The surface covered by this antibody Fv was a patch of helices and loops on a DUF6966 domain-containing protein from Actinomycetes. It included a glycine-rich loop bearing a methionine, with charged and polar side chains around it.

Target sequence: MKPEDVRDDVARLAELLGEAVTLLERYGETRWASLLSASKRELLAGDAHGLLRLQNAFGGMGSLNDLLIMEANGHPVQRDDERNVNERLTALRSEISQLARKPSFDA

Starting Fv: VH: EVQLVESGGGLVKPGGSLKLSCTASGFTVSNYPMSWVRQTPEKRLEWVAFIRVQPNEKYYPDTVKGRFTISRDNAENTLYLQMSSLKSEDTAIYYCARVYKQYYDYWGLGTTLTVSS VL: DIQMTQSPSSLSASLGGRVTITCKASQDIEDNVAWYQHKPGKGPRLLIHYASTLQPGIPSRFSGSGSGRDYSFSISNLEPEDVATYYCLQQIKNGSFGAGTKLELK

Folding the sequences together gives this model.
């Protein structure tokens, strides 16, 4: 994998993390948002902790992969909006996870 | 008030099978990841089954994979653990636990499985 | 898999005293540690999550601290009701518990 391909992947990953942080903050998930924001900052600085932090956010039980944004869970979301919000969250998680697993990011 | 009530424990011979139940009240079981955690006679705690909100996302440690199956019945608000090919080392108190974020926030009182000849 | 090494395995302390229990993770767990109290015949009770955040209704004499791989849990002003076994838990990856610490009063 060429160095410029790694830079493009880092830039795309940072963009997706920014979108995820915005969504998580909007719906009251400030701890997850703070964790992903730190990951984004570390990735852009070339700090290996950025990728490790991100991988840890998606791997465990009750991790970001298990999050549902729901009024029933206390999130500030209207019931009619839950499906759309969670579909967007799932799309973001999927692409972030796929990029974070690329061999160029092997941590 | 959130409550989890396990049932179905008992005495089983090695190689036998048993199904545990966990009835939830005060929340909808399909909105949370759920787990079975056991306490061994040595007082160690270990998870043995985990189901995400999506029903096809089920996980097990290698020690029980292929022998244990977690499932849920959303109409009955109930979680299950089907256990087969039981071994003496499966002897434990089995707890149903709700996963919220990255910790277990509510647990039942447990149901005891004894696997003995 | 992440190993959680909990120390000590047991301790005995005086009423009104203070105890500290430690858990060391085999890798950085990003403050993803919870502490549980367990008494026979009951389910474990969550005391602290995310290293230092006290659950609602838990007395402030319980506390948690640490970062990276090294985490501590303390009880001050020990009361008879604190006789129990205490466990740490991480769930960054497949969840794992420390081996437990049995607390007794002298």
């Amino acid at each position: 994998m060429k160095p410029e391909d790694v830079r493009d992947d880092v830039a795309r990953l940072a963009e997706l993390l920014g979108e995820a942080v915005t969504l998580l903050e909007r719906y009251g998930e400030t701890r997850w948002a703070s964790l992903l924001s730190a990951s984004k900052r570390e990735l852009l600085a070339g700090d290996a902790h950025g990728l490790l932090r991100l991988q840890n956010a998606f791997g465990g039980m009750g991790s970001l992969n298990d999050l549902l944004i729901m009024e029933a869970n206390g999130h500030p979301v209207q019931r009619d909006d839950e499906r759309n919000v969670n579909e967007r969250l799932t799309a973001l998680r999927s692409e972030i996870s796929q990029l974070a697993r690329k061999p160029s990011f092997d941590a | 008030e959130v409550q989890l009530v396990e049932s179905g424990g008992g005495l089983v011979k090695p190689g036998g099978s048993l199904k545990l139940s966990c009835t939830a009240s005060g929340f909808t079981v399909s909105n949370y990841p759920m787990s079975w955690v056991r306490q061994t006679p040595e007082k160690r705690l270990e998870w043995v089954a985990f189901i995400r909100v999506q029903p096809n996302e089920k996980y097990y440690p290698d020690t029980v994979k292929g022998r244990f199956t977690i499932s849920r019945d959303n109409a009955e608000n109930t979680l299950y653990l089907q256990m087969s090919s039981l071994k003496s080392e499966d002897t434990a108190i089995y707890y149903c636990a709700r996963v919220y974020k990255q910790y277990y926030d509510y647990w039942g009182l447990g149901t005891t499985l004894t696997v003995s000849s | 898999d992440i190993q959680m090494t909990q120390s000590p395995s047991s301790l005995s302390a005086s009423l009104g005293g203070r105890v500290t229990i430690t858990c060391k993770a085999s890798q950085d767990i990003e403050d993803n540690v919870a502490w549980y109290q367990h008494k026979p015949g009951k389910g474990p009770r969550l005391l602290i999550h995310y290293a230092s955040t006290l659950q609602p209704g838990i007395p402030s004499r319980f506390s948690g601290s640490g970062s990276g791989r090294d985490y501590s849990f303390s009880i001050s002003n020990l009361e008879p009701e604190d006789v129990a076994t205490y466990y740490c838990l991480q769930q960054i990856k497949n969840g794992s518990f420390g081996a437990g610490t049995k607390l007794e009063l002298k």

The structures, and every call on whether binding rose, fell or held, were computed rather than measured. Binder residues carry HC (heavy chain) or LC (light chain), and residues without a prefix are the target's. Numbering is sequential along each chain.

The HC Phe50Leu, LC Tyr50Met variant was predicted to bind far worse than the starting sequence. HC Phe50 had rested against Met61, and LC Tyr50 against Arg31. Without those rings the Fv could not be placed reliably, suggesting that at least one flat aromatic face mattered.

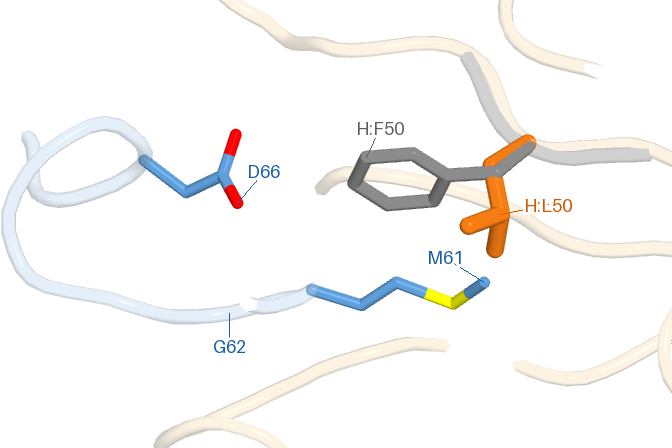
HC Phe50Leu overlaid on the parent's pose near Met61, Gly62 and Asp66, with the old side chain gray, the new one orange and target residues blue. These views use one predicted model apiece and draw its polar contacts as dashes; the text counts only contacts that most of the models share.

Where HC Gln102Ala and LC Asp28Tyr were made, predicted affinity fell sharply, and no dependable binding mode emerged. HC Gln102 had lain against Trp32, Gly62 and Ser63, while LC Asp28 had no stable contact. Trimming the glutamine to a methyl group was the likelier cause.

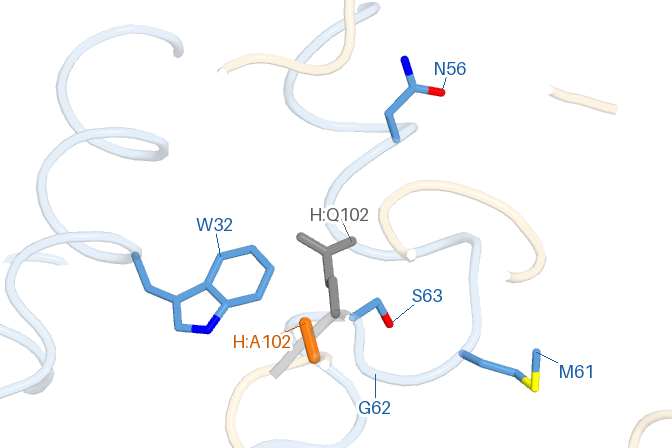
HC Gln102Ala beside Trp32, Gly62 and Ser63.

For HC Pro33Ala with LC Gln91Ile, the computed change in binding was an increase, and this became the parent sequence. HC Ala33 still touched Asp66, while LC Ile91 kept the packing on Met61 and added a backbone-to-backbone hydrogen bond to it. HC Arg52 now met Asn65, HC Val53 met Asp66 and HC Tyr104 met Met61, although the salt bridge from HC Lys101 to Glu29 was lost. Removing the proline ring may have let neighbouring residues settle closer.

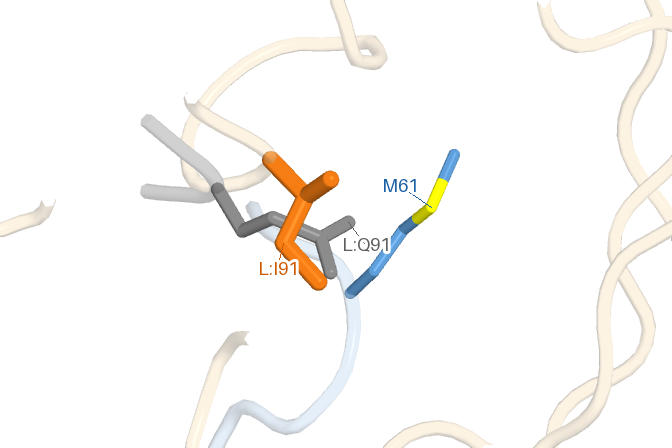
LC Gln91Ile beside Met61.

In terms of modelled binding, HC Ser35Gly with LC Tyr50Asn left the Fv far inferior to the parent sequence. LC Asn50 kept the tyrosine's hydrogen bond and packing with Arg31, but HC Gly35 gave up a faint touch on Met61. HC Trp47 also left Met61, and HC Arg52 left Asn65. Gains by HC Lys101 and HC Gln102 apparently could not make up for a looser fit around the methionine.

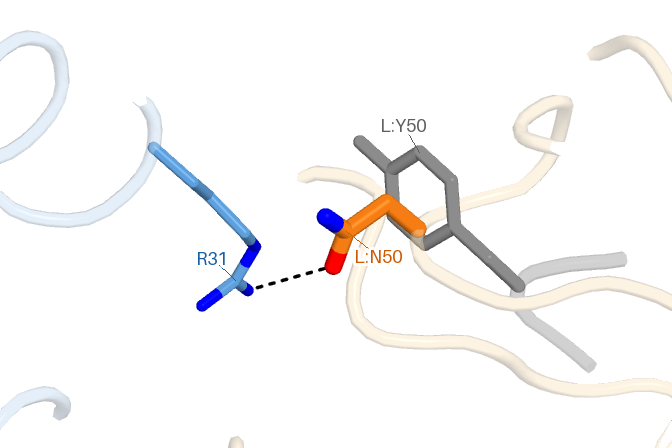
LC Tyr50Asn beside Arg31.

The HC Gln102Glu, LC Ile91Asn variant was expected to bind about as well as the parent sequence, and was not kept. HC Glu102 stayed on Trp32 and traded packing on Gly62 for a backbone hydrogen bond. LC Asn91, like the isoleucine, touched Met61 and bonded to its backbone. The Glu29 salt bridge returned while LC Tyr50 lost its hydrogen bond to Arg31, so gains and losses may have cancelled.

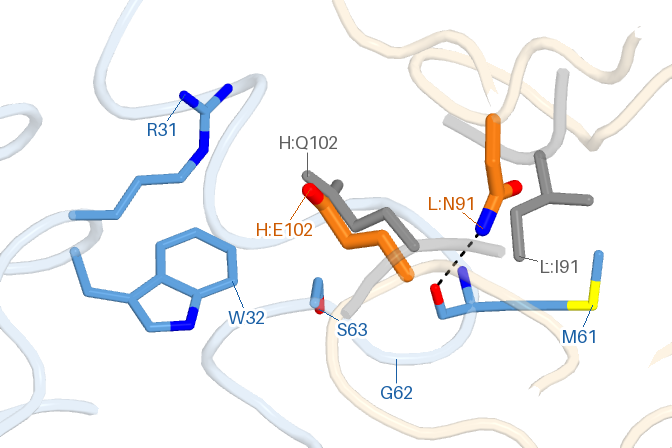
HC Gln102Glu and LC Ile91Asn with Trp32, Met61 and Gly62.

With LC Asn32Val, LC Ile92Leu and LC Asn94Pro, predicted affinity climbed, and all three mutations entered the parent sequence. LC Ile92 had only grazed Gly59 and Gly60, whereas LC Leu92 packed against Asn56 and made a backbone hydrogen bond with Gly60. Leucine branches farther from the main chain, which may have eased that approach. LC Val32 and LC Pro94 made only marginal contacts, and LC Glu30 gained a hydrogen bond to Asn56.

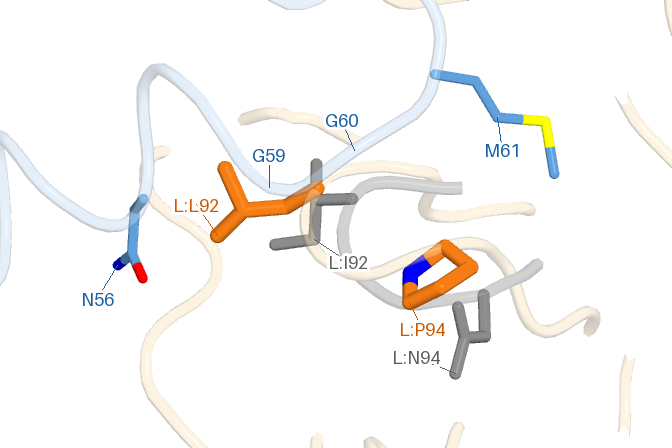
LC Ile92Leu and LC Asn94Pro with Asn56, Gly59, Gly60 and Met61.

The computed effect of HC Tyr32Ser with LC Lys93Ser was a decrease in binding. HC Tyr32 had packed against Asn73 and hydrogen-bonded to it, and LC Lys93 had bonded to Asn56. Neither serine held a contact, presumably for lack of reach, and the bond between LC Leu92 and Gly60 also went.

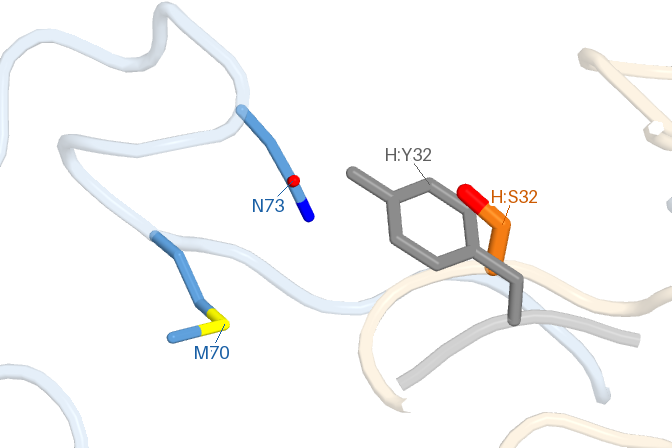
HC Tyr32Ser near Met70 and Asn73.

HC Gln102Ile with LC Pro94Ala put the binder far below the parent sequence in predicted binding. HC Gln102 had leaned on Trp32, and LC Pro94 had brushed Gly59 and Met61. The new complex was too uncertain to interpret, though together with the earlier alanine it suggested that HC position 102 favored a long polar side chain.

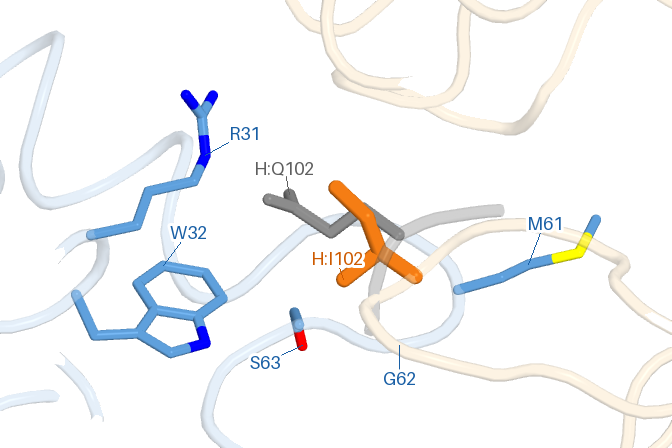
HC Gln102Ile overlaid on the parent's pose near Trp32, Gly62 and Ser63.

The HC Gln102Glu, LC Pro94Tyr variant bound worse in the prediction. HC Glu102 preserved the Trp32 contact, while LC Tyr94 skimmed Met61 and no longer touched Gly59. The Glu29 salt bridge and a bond from HC Arg52 to the Gly59 backbone actually appeared, so the contacts did not explain the decline.

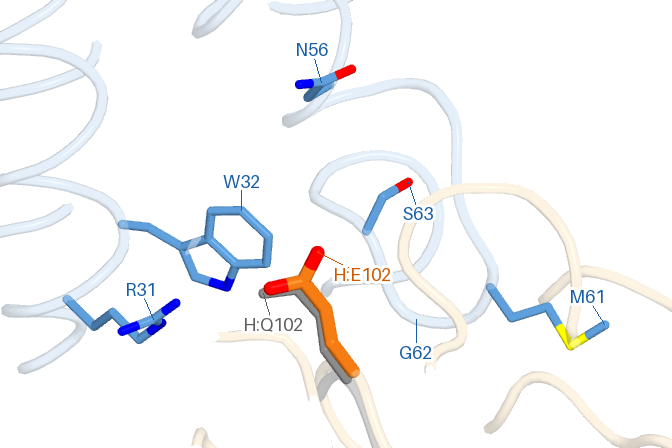
HC Gln102Glu with Arg31, Trp32 and Gly62.

When HC Ala33Pro and LC Leu92Ile restored two starting residues, modelled affinity dropped. HC Pro33 still met Asp66, but HC Val53 no longer packed there. LC Ile92 lost the Gly60 hydrogen bond and only brushed Asn56. This mirrored the earlier gains without separating the two positions.

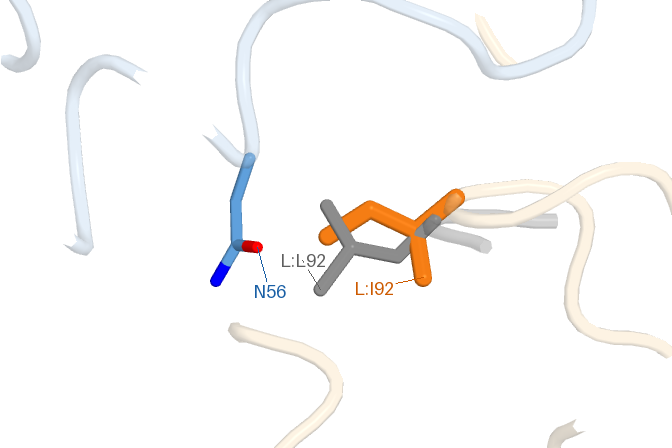
LC Leu92Ile beside Asn56.

For HC Phe50Tyr with LC Val32Thr, the predicted change was a decrease in binding. HC Tyr50 still packed on Met61, and LC Thr32 grazed Arg31 as the valine had. Elsewhere, LC Glu30 exchanged its Asn56 hydrogen bond for a salt bridge with Arg53, LC Leu92 lost its Gly60 bond, and HC Tyr32 stopped packing on Asn73. A hydroxyl beside the nonpolar methionine may have shifted the fit.

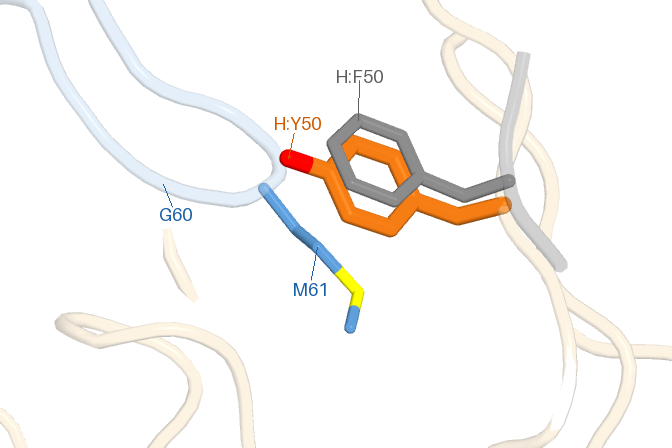
HC Phe50Tyr with Gly60 and Met61.

As for expected binding, HC Arg52Asn with HC Val99Leu made the Fv much poorer than the parent sequence, with no trustworthy placement on the target. HC Arg52 had formed a salt bridge with Asp66 and hydrogen bonds to Ser63 and the backbones of Phe58 and Gly60. Asparagine probably lacked the length and charge for that job. HC Val99 had touched Met61, where leucine may have added crowding.

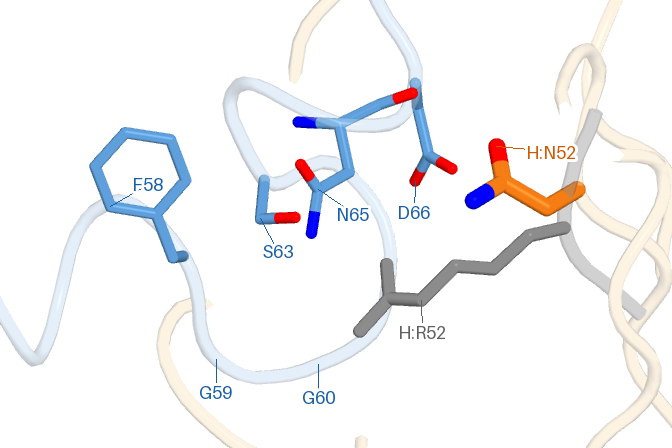
HC Arg52Asn with Phe58, Gly60, Ser63 and Asp66.

The HC Ala33Asn, HC Arg52His variant was computed to bind far worse and gave no convincing complex. Both original residues had contacted Asp66. Histidine, shorter than arginine and mostly neutral, was unlikely to sustain its network, although extra bulk at HC position 33 could also have hurt.

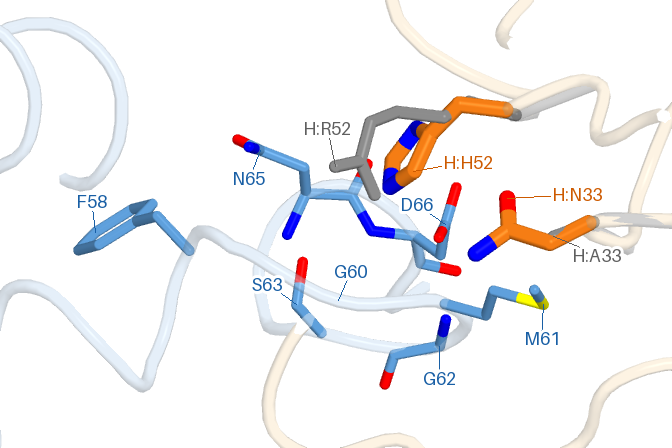
HC Arg52His and HC Ala33Asn overlaid on the parent's pose near Ser63, Asn65 and Asp66.

Where LC Glu30Asp and LC Pro94Tyr were introduced, predicted affinity declined. LC Glu30 had hydrogen-bonded to Asn56 and, through its backbone, to Arg31, whereas LC Asp30 merely grazed Arg31 and Leu35. With charge unchanged, that pointed to lost reach, but LC Tyr94 had also appeared in an earlier unfavorable pair.

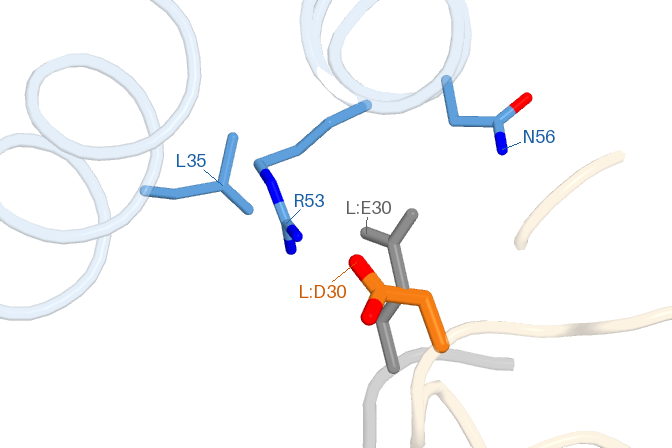
LC Glu30Asp with Leu35, Arg53 and Asn56.

The computed result of HC Tyr103Arg with LC Ile91Asn was an increase in binding, and both joined the parent sequence. LC Asn91 kept the packing on Met61, and its side chain now supplied the hydrogen bond to that residue's backbone. Neither residue at HC position 103 held a target contact, but HC Val99 gained packing on Gly62, and HC Lys101 gained a Gly62 backbone bond and the Glu29 salt bridge. Any benefit from the arginine was probably indirect, perhaps through the shape of its loop.

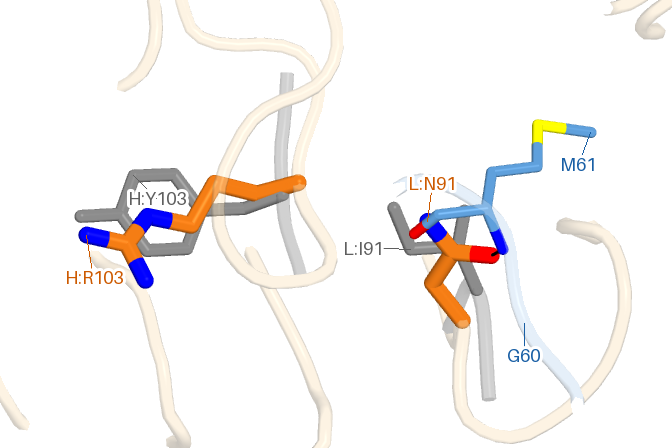
LC Ile91Asn and HC Tyr103Arg with Gly60 and Met61.

In predicted binding, HC Ser35Thr with LC Tyr50Asp made the binder inferior to the parent sequence. HC Thr35 packed on Met61, which the serine had hardly reached, and LC Asp50 stayed against Arg31 and added a salt bridge. LC Glu30, however, lost its backbone bond to Arg31. The new charge pair may not have repaid the cost of shedding water and losing the ring.

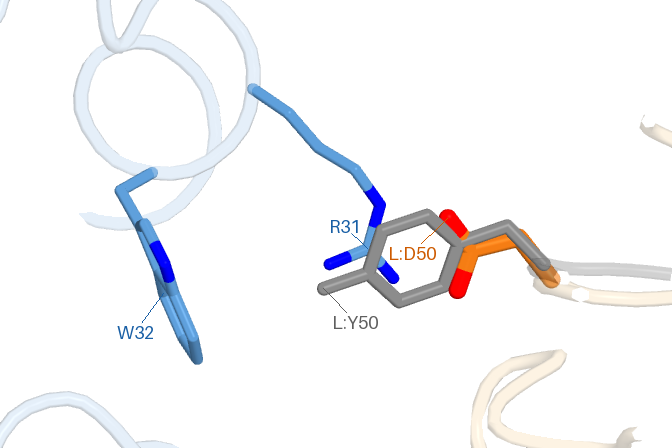
LC Tyr50Asp with Arg31 and Trp32.

The best design overall carried HC Pro33Ala, HC Tyr103Arg, LC Asn32Val, LC Gln91Asn, LC Ile92Leu and LC Asn94Pro. It was predicted to bind far better than the start, with a confidently modelled interface.

Final Fv: VH: EVQLVESGGGLVKPGGSLKLSCTASGFTVSNYAMSWVRQTPEKRLEWVAFIRVQPNEKYYPDTVKGRFTISRDNAENTLYLQMSSLKSEDTAIYYCARVYKQRYDYWGLGTTLTVSS VL: DIQMTQSPSSLSASLGGRVTITCKASQDIEDVVAWYQHKPGKGPRLLIHYASTLQPGIPSRFSGSGSGRDYSFSISNLEPEDVATYYCLQNLKPGSFGAGTKLELK

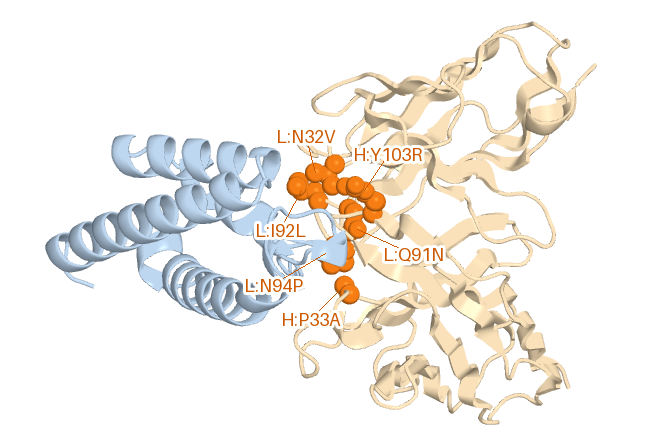
The whole final complex, with the target pale blue, the binder pale orange and side chains that differ from the start as orange spheres.

Because mutations always came in groups, preferences at single positions remained inferences. The predictions favored a largely aromatic enclosure for Met61, built from HC Trp47, HC Phe50, HC Val99 and HC Tyr104. They also favored hydrogen bonds along that target loop's backbone, from LC Leu92 to Gly60, LC Asn91 to Met61, and HC Lys101 and HC Gln102 to Gly62. Asp66 was best served by the long, positive HC Arg52 with a small HC Ala33 nearby. Around this core, the preferred partners were HC Tyr32 for Asn73, LC Tyr50 for Arg31, LC Glu30 for Asn56, and a long polar residue at HC position 102 for Trp32.

The predictions argued against shortening the side chains that reached these polar partners, removing the ring at position 50 of either chain, placing isoleucine at LC position 92 or HC position 102, and putting tyrosine at HC position 50 or LC position 94.